Side-chain swaps in a minibinder against a Granulicella rosea DUF3106 protein

The starting design is a 63-residue minibinder that lays two helices across a largely helical site on the DUF3106 domain-containing protein of Granulicella rosea. All structures and outcomes here are computed predictions, not laboratory measurements.

Target: MLRAASVAAMLFAVSVVAQPPTKIPPRTMNAHPSKTPQPQHLAEWMDSHRNLSPAAQQQALEHEPGFQSMKPDVQQRMRDRLTELNNMPPAQRQRVLARTQAMEKLTMPQRQQVRGAMQQLGALPEDRRKVVARTFRDMRDMPPNQREAYMNSEWYRGQFNDQERATLSNLMAVEPMLPLTPAVRTAPPVPQR

Starting binder: MSDDDDDRLDRRFKAFMDLEEAYQELKASSSSSGGSGHSFLESFLRVLMMILLIAFFFGDDDD

In silico complex, binder last:
């Protein structure tokens, strides 16, 4: 018996091409035709109403059960946003809706953490809420070591009370959970050399 | 120009909180009626809340 070249190839079966079924046929086993709630996504609603005039779309929105019980400001915001979404090019509209769909992947604790951070901000007096919100956005743009130095500074600790600093910490903790918006679109990728 | 930016940011925050309240009221109503009575409006409110969160956390191009 000659040499057995036993190559113990411990290959990582890293299948990067795992294709989730993005095109689920209507008759897949994932379908639950019985009394399960039927989610109707905004995208499906907009597609089915896309051939209506703007006025007819607004009437359809206003006739949805529950719409008339909302506060007038909420109603108006929904009407305005429907108009804005319909005026977008289809590719831009899909990107907006896909961003919001990524947020549906948040776990319940993560959603509660987002809501809790926003409620903490809302508990501040209006003038302080504005200052804290601006400070949060300034801190978000700092590199991590500069942010740490700023938060340890005597100026920061002297300008914000314990409640405000806790609010800022919670906002910073929530920020990475949100889908990364292409906020760099304000500075779009410059064509490299 | 900071006061106008602060006011815009605060209006987005207030809008988010109003949408959140409406969303929770719809969900409570759906639960007690036995399910999916408001699924489109709940989806629409979630989209609006998300758009406002993204604008609040990251800013808009349109300022």
């Amino acid at each position: 018996m000659l040499r057995a070249a036993s190559v113990a190839a411990m290959l990582f079966a890293v299948s990067v091409v795992a294709q989730p079924p993005t095109k689920i046929p209507p008759r897949t086993m994932n379908a639950h035709p019985s009394k399960t709630p039927q989610p109707q996504h905004l995208a499906e609603w907009m597609d089915s109403h896309r051939n209506l005039s703007p006025a007819a779309q607004q009437q359809a929105l206003e006739h949805e059960p529950g719409f008339q019980s909302m506060k007038p400001d909420v109603q108006q915001r929904m009407r305005d946003r429907l108009t804005e979404l319909n005026n977008m090019p289809p590719a831009q509209r899909q990107r907006v809706l896909a961003r919001t769909q990524a947020m549906e992947k948040l776990t319940m604790p993560q959603r509660q953490q987002v809501r809790g951070a926003m409620q903490q901000l809302g508990a501040l007096p209006e003038d302080r809420r504005k200052v804290v919100a601006r400070t949060f956005r300034d801190m978000r743009d700092m590199p991590p070591n500069q942010r740490e130095a700023y938060m340890n500074s005597e100026w920061y600790r002297g300008q914000f009370n314990d409640q405000e600093r806790a609010t800022l910490s919670n906002l910073m903790a929530v920020e990475p959970m949100l889908p990364l918006t292409p906020a760099v679109r304000t500075a779009p990728p410059v064509p490299q050399r | 120009m900071s006061d106008d930016d602060d006011d815009r940011l605060d209006r987005r925050f207030k809008a988010f909180m109003d949408l959140e309240e409406a969303y929770q009221e719809l969900k409570a109503s759906s639960s007690s009626s036995g399910g999916s009575g408001h699924s489109f409006l709940e989806s629409f409110l979630r989209v609006l809340m998300m758009i406002l969160l993204i604008a609040f956390f990251f800013g808009d191009d349109d300022d």

The binder's first helix pairs acidic side chains with target lysines and arginines. On its second helix, Phe40 and Phe44 occupy a hydrophobic patch around target Leu42 and Leu61, while binder Phe56 and Phe57 cover another around target Met118. Each trial alters the baseline, the best design so far.

1. Problem: Does swapping aspartate 7 to glutamate, aspartate 10 to arginine and histidine 38 to arginine leave affinity intact? Solution: Yes, predicted affinity is about the same. Salt bridges to target Lys130 and Arg129 disappear, as does a hydrogen bond to target Pro65, and the new Arg10 faces a like charge. These polar contacts seem dispensable, but the swaps are not kept.

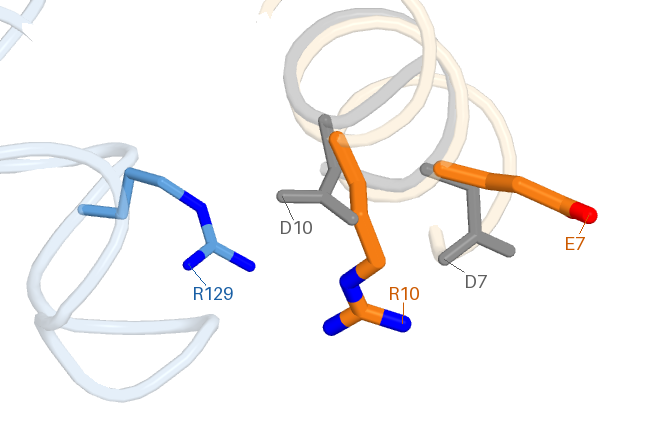
Aspartate 10 to arginine and aspartate 7 to glutamate near target Arg129, with the old binder overlaid on the new pose, old side chains gray, new ones orange and target residues blue. Each close-up shows one of several predicted models, with close polar atoms joined by dashes; the text counts only contacts that most of the models share.

2. Problem: Should I prioritize swapping phenylalanine 16 to glutamate, phenylalanine 44 to threonine and phenylalanine 56 to tyrosine? Solution: No, predicted binding falls sharply. Binder Phe44 reaches target Leu42, Leu61, Met78, Arg81 and Leu82, whereas threonine only grazes Leu42. The binder shifts, and its Tyr56 leaves the target's Met118 patch. New salt bridges, including binder Glu16 to target Arg81, apparently cannot replace the hydrophobic contact.

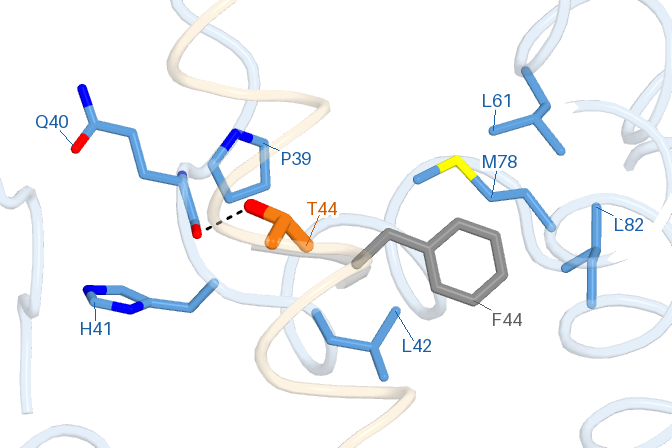
Phenylalanine 44 to threonine, with target Leu42, Leu61, Met78 and Leu82.

3. Problem: Is swapping phenylalanine 40 to leucine, valine 47 to alanine, leucine 52 to tyrosine and phenylalanine 56 to aspartate likely to hurt the interaction? Solution: Yes, it is predicted to hurt badly. The pose moves, binder Leu40 and Ala47 both lose target Leu42, and binder Asp56 trades a hydrophobic seat for a backbone hydrogen bond to target Arg137. Weakening both patches probably explains the loss.

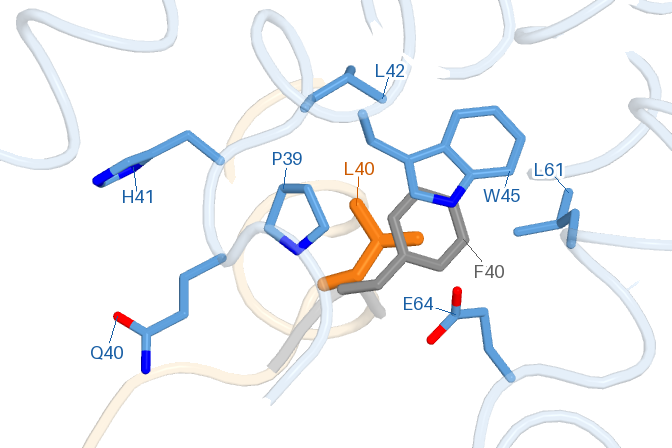
Phenylalanine 40 to leucine, with target Leu42, Trp45 and Leu61.

4. Problem: Does affinity survive swapping phenylalanine 40 to glutamine, phenylalanine 58 to tyrosine and glycine 59 to asparagine? Solution: No, predicted affinity drops. The binder's polar Gln40 merely brushes the patch that the ring filled, and the pose shifts. Hydrogen bonds from binder Tyr58 to the target's Leu178 backbone and from binder Asn59 to target Arg137 seem insufficient compensation.

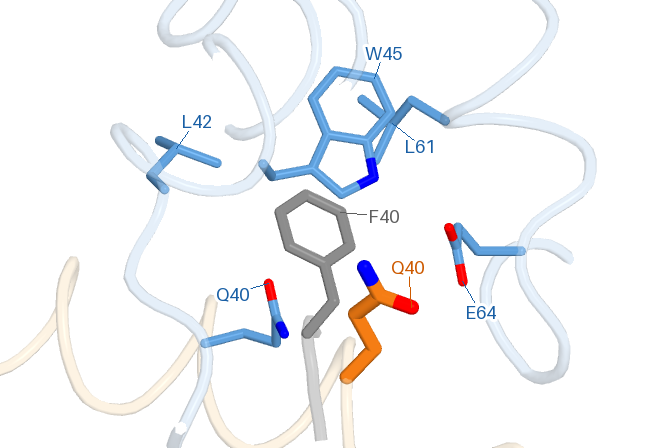
Phenylalanine 40 to glutamine, with target Gln40, Trp45 and Glu64.

5. Problem: Should I favor swapping phenylalanine 16 to leucine, glutamine 24 to glutamate and phenylalanine 44 to tryptophan? Solution: No, modelled binding falls steeply. Binder Leu16 keeps target Met118, and binder Glu24 gains a salt bridge to target Arg115. The tryptophan gains target Trp45 but loses Arg81 and Leu82, while binder Phe40 loses target Leu61. The larger ring may fit poorly, though these contacts hardly explain so large a fall.

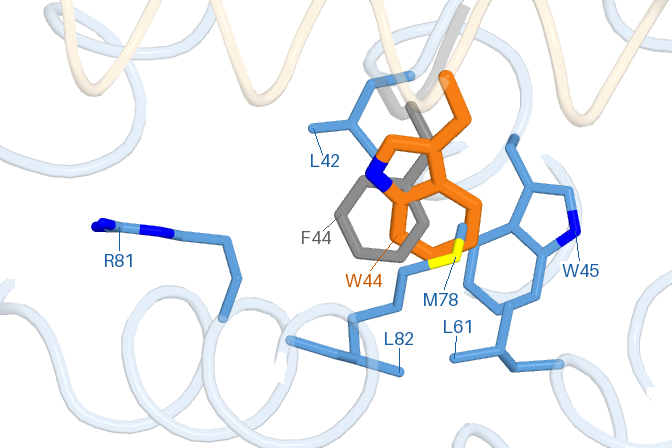
Phenylalanine 44 to tryptophan, with target Trp45, Leu61 and Met78.

6. Problem: Would swapping leucine 9 to alanine, glutamate 20 to tyrosine, phenylalanine 44 to leucine and methionine 50 to leucine hurt the interaction? Solution: Yes, it is predicted to weaken. Binder Tyr20 still lies against target Arg115 but cannot form glutamate's salt bridge. The other swaps shed contacts with target residues including Ala133, Leu61 and Pro179, and the binder shifts. No single cause is isolated.

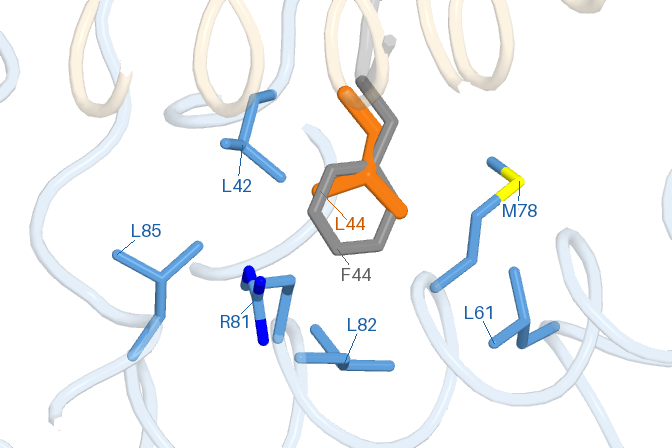
Phenylalanine 44 to leucine, with target Leu42, Leu61 and Met78.

7. Problem: Does swapping lysine 14 to isoleucine, glycine 37 to serine, methionine 50 to aspartate and phenylalanine 57 to glutamate preserve affinity? Solution: No, computed affinity drops. Binder Glu57 loses the ring's contacts with target Met118, Leu171 and Val174 and brings negative charge near target Glu175. That mismatch plausibly outweighs a new salt bridge from binder Asp50 to target Arg111.

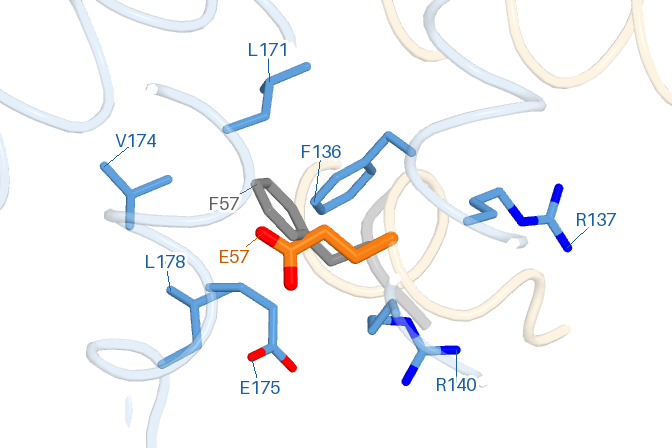
Phenylalanine 57 to glutamate, with target Phe136, Leu171 and Glu175.

8. Problem: Should I prioritize swapping leucine 41 to phenylalanine, phenylalanine 44 to tyrosine and phenylalanine 58 to lysine? Solution: No particular reason; predicted binding is about unchanged, so the baseline stays. Binder Phe41 and Tyr44 keep the hydrophobic patch covered, with the tyrosine also hydrogen bonding to the target backbone at Met78 and Leu82. Binder Lys58 pairs with target Glu175, which may offset losing a ring.

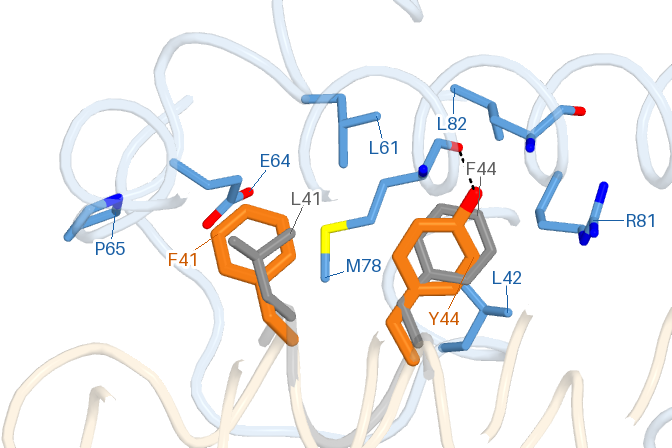
Leucine 41 to phenylalanine and phenylalanine 44 to tyrosine, with target Leu61, Met78 and Leu82.

9. Problem: Is swapping alanine 15 to isoleucine, phenylalanine 16 to lysine, phenylalanine 40 to tyrosine and leucine 45 to histidine likely to hurt? Solution: Yes, the predicted damage is large. The variant cannot be placed reliably, so its contacts are unknown. Added polarity may be unwelcome where the baseline meets target Met118, Trp45, Met70 and Met78.

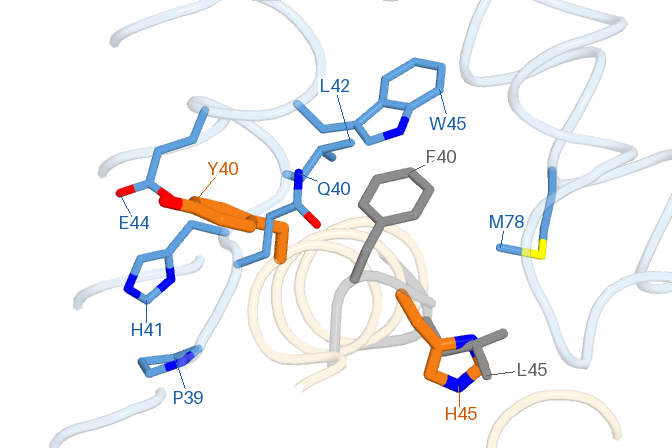
Phenylalanine 40 to tyrosine and leucine 45 to histidine, overlaid on the earlier pose, with target Leu42, Trp45 and Met78.

10. Problem: Does affinity hold after swapping aspartate 10 to proline, phenylalanine 44 to histidine, leucine 48 to phenylalanine and leucine 53 to asparagine? Solution: No, predicted affinity plunges, and no trustworthy pose emerges. Proline may disrupt the first helix, while histidine and asparagine put polar groups where the baseline meets target Leu42 and Val114, but these remain guesses.

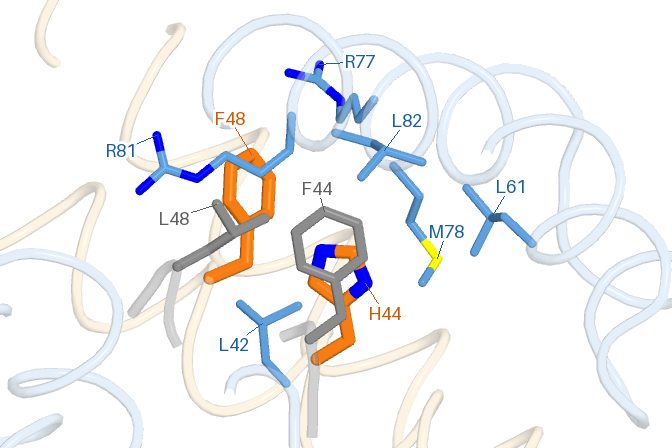
Phenylalanine 44 to histidine and leucine 48 to phenylalanine, with target Leu42, Met78 and Arg81.

11. Problem: Should I favor swapping leucine 9 to alanine, phenylalanine 16 to tyrosine and phenylalanine 44 to leucine? Solution: No particular reason; modelled binding is much the same, and the starting design remains the baseline. Binder Tyr16 retains target Met118, while binder Leu44 holds only target Met78. Since Ala9 and Leu44 are tolerated here, trial 6's loss may stem from its other swaps or their combination.

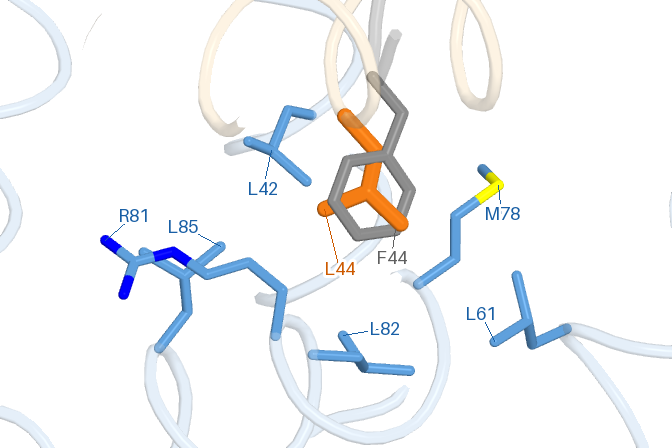
Phenylalanine 44 to leucine, with target Met78, Leu82 and Leu85.

12. Problem: Could you tell me whether swapping aspartate 7 to glutamate, aspartate 18 to glutamate and isoleucine 51 to arginine is likely to hurt? Solution: No, it is predicted to help, and all three swaps enter the baseline. Binder Arg51 gives up isoleucine's contact with target Val96, lies along target Arg81 despite their like charges, and forms a salt bridge with target Glu84. The glutamates largely keep their predecessors' partners, so the new bridge is a plausible, though unisolated, cause.

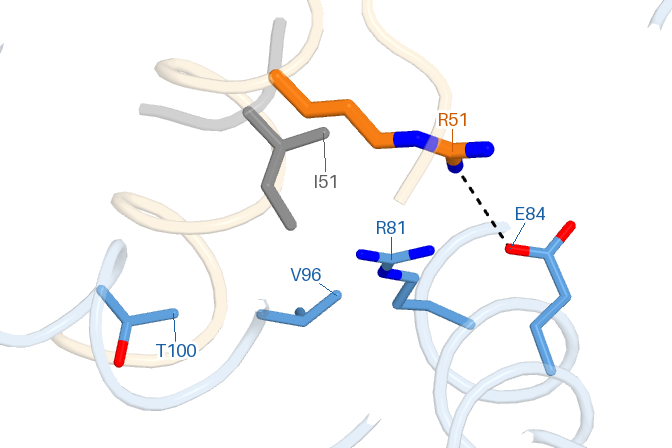
Isoleucine 51 to arginine, with target Arg81, Glu84 and Val96.

13. Problem: Does swapping glutamate 7 to aspartate, glutamate 20 to aspartate, leucine 48 to lysine and isoleucine 54 to glycine leave affinity intact? Solution: No, predicted affinity drops, and the swaps are discarded. Both aspartates keep their salt bridges. Binder Lys48 reaches target Glu84 but loses Arg77 and Met78, adding positive charge beside target Arg81. Crowded charges may be costly, and glycine may loosen the helix.

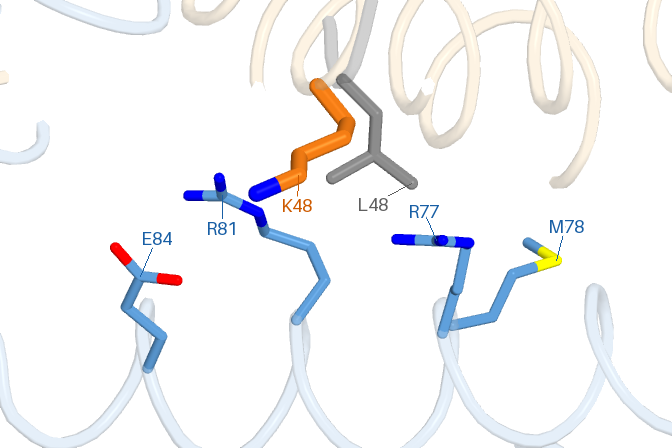
Leucine 48 to lysine, with target Met78, Arg81 and Glu84.

14. Problem: Should I prioritize swapping arginine 46 to methionine, valine 47 to asparagine, leucine 52 to serine and isoleucine 54 to asparagine? Solution: Yes, predicted binding rises, and this becomes the baseline. Binder Met46 sacrifices a salt bridge to target Glu104, but rests against that residue and Met103 and removes a like charge near target Arg111. Binder Asn47 keeps valine's contacts while hydrogen bonding to target Arg81 and Thr100, and binder Asn54 bonds to the target's Thr181 backbone. Binder position 52 has no steady partner either way. The gain may be shared among several swaps.

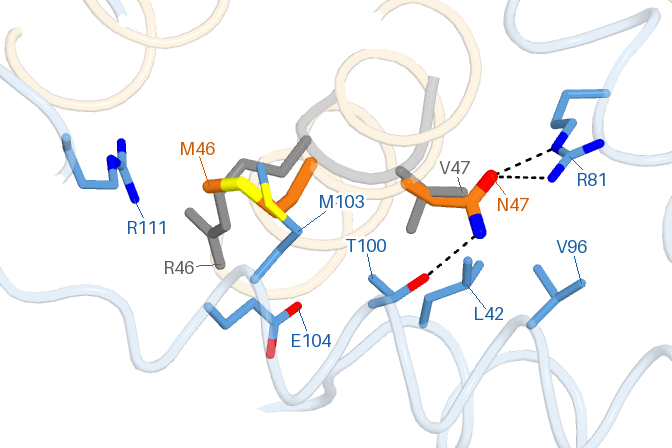
Valine 47 to asparagine and arginine 46 to methionine, with target Arg81, Thr100, Met103 and Arg111.

15. Problem: Is swapping alanine 15 to asparagine, glutamate 20 to aspartate, phenylalanine 44 to leucine and methionine 50 to leucine likely to hurt? Solution: No, the predicted interaction stays about the same, and the baseline stands. Binder Asn15 hydrogen bonds to target Arg77, and binder Asp20 keeps the bridge to target Arg115. Binder Leu44 covers less of its patch, while binder Leu50 exchanges target Thr100 for Met103 and Pro179. Tolerance of both leucines makes Tyr20 the leading suspect in trial 6.

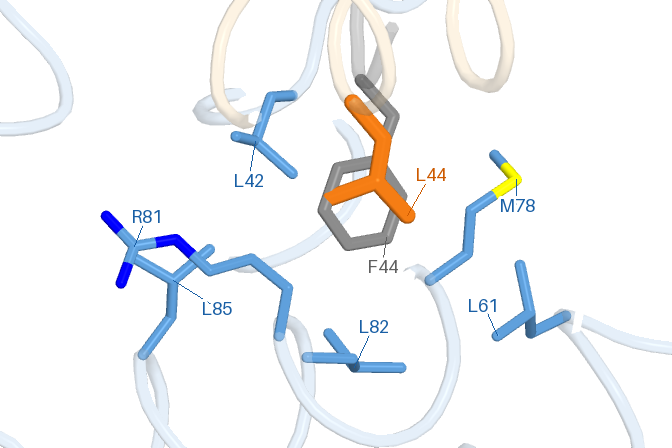
Phenylalanine 44 to leucine, with target Leu42, Met78 and Arg81.

The best design overall carries the swaps of trials 12 and 14: MSDDDDERLDRRFKAFMELEEAYQELKASSSSSGGSGHSFLESFLMNLMMRSLNAFFFGDDDD

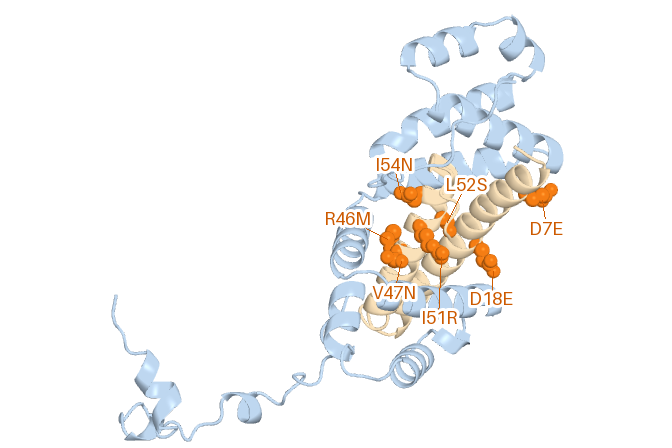
The final complex, with the target pale blue, the binder pale orange and side chains that differ from the start as orange spheres.

The predictions favor a binder anchored in both hydrophobic patches. They favor phenylalanine at binder positions 40, 56 and 57, since every variant replacing one fares worse, though always alongside other swaps. Position 44 accepts phenylalanine, tyrosine and usually leucine, whereas variants with threonine, histidine or tryptophan fare much worse. Leucine remains the safer choice at 45 and 48.

Between the anchors, the predictions favor polar groups with specific partners: arginine at 51 for target Glu84, asparagines at 47 and 54 for hydrogen bonds, and an acid at 20 for target Arg115, together with uncharged methionine at 46. They discourage acids at 56 and 57, further positive charge beside target Arg81, and trading a hydrophobic anchor for extra salt bridges.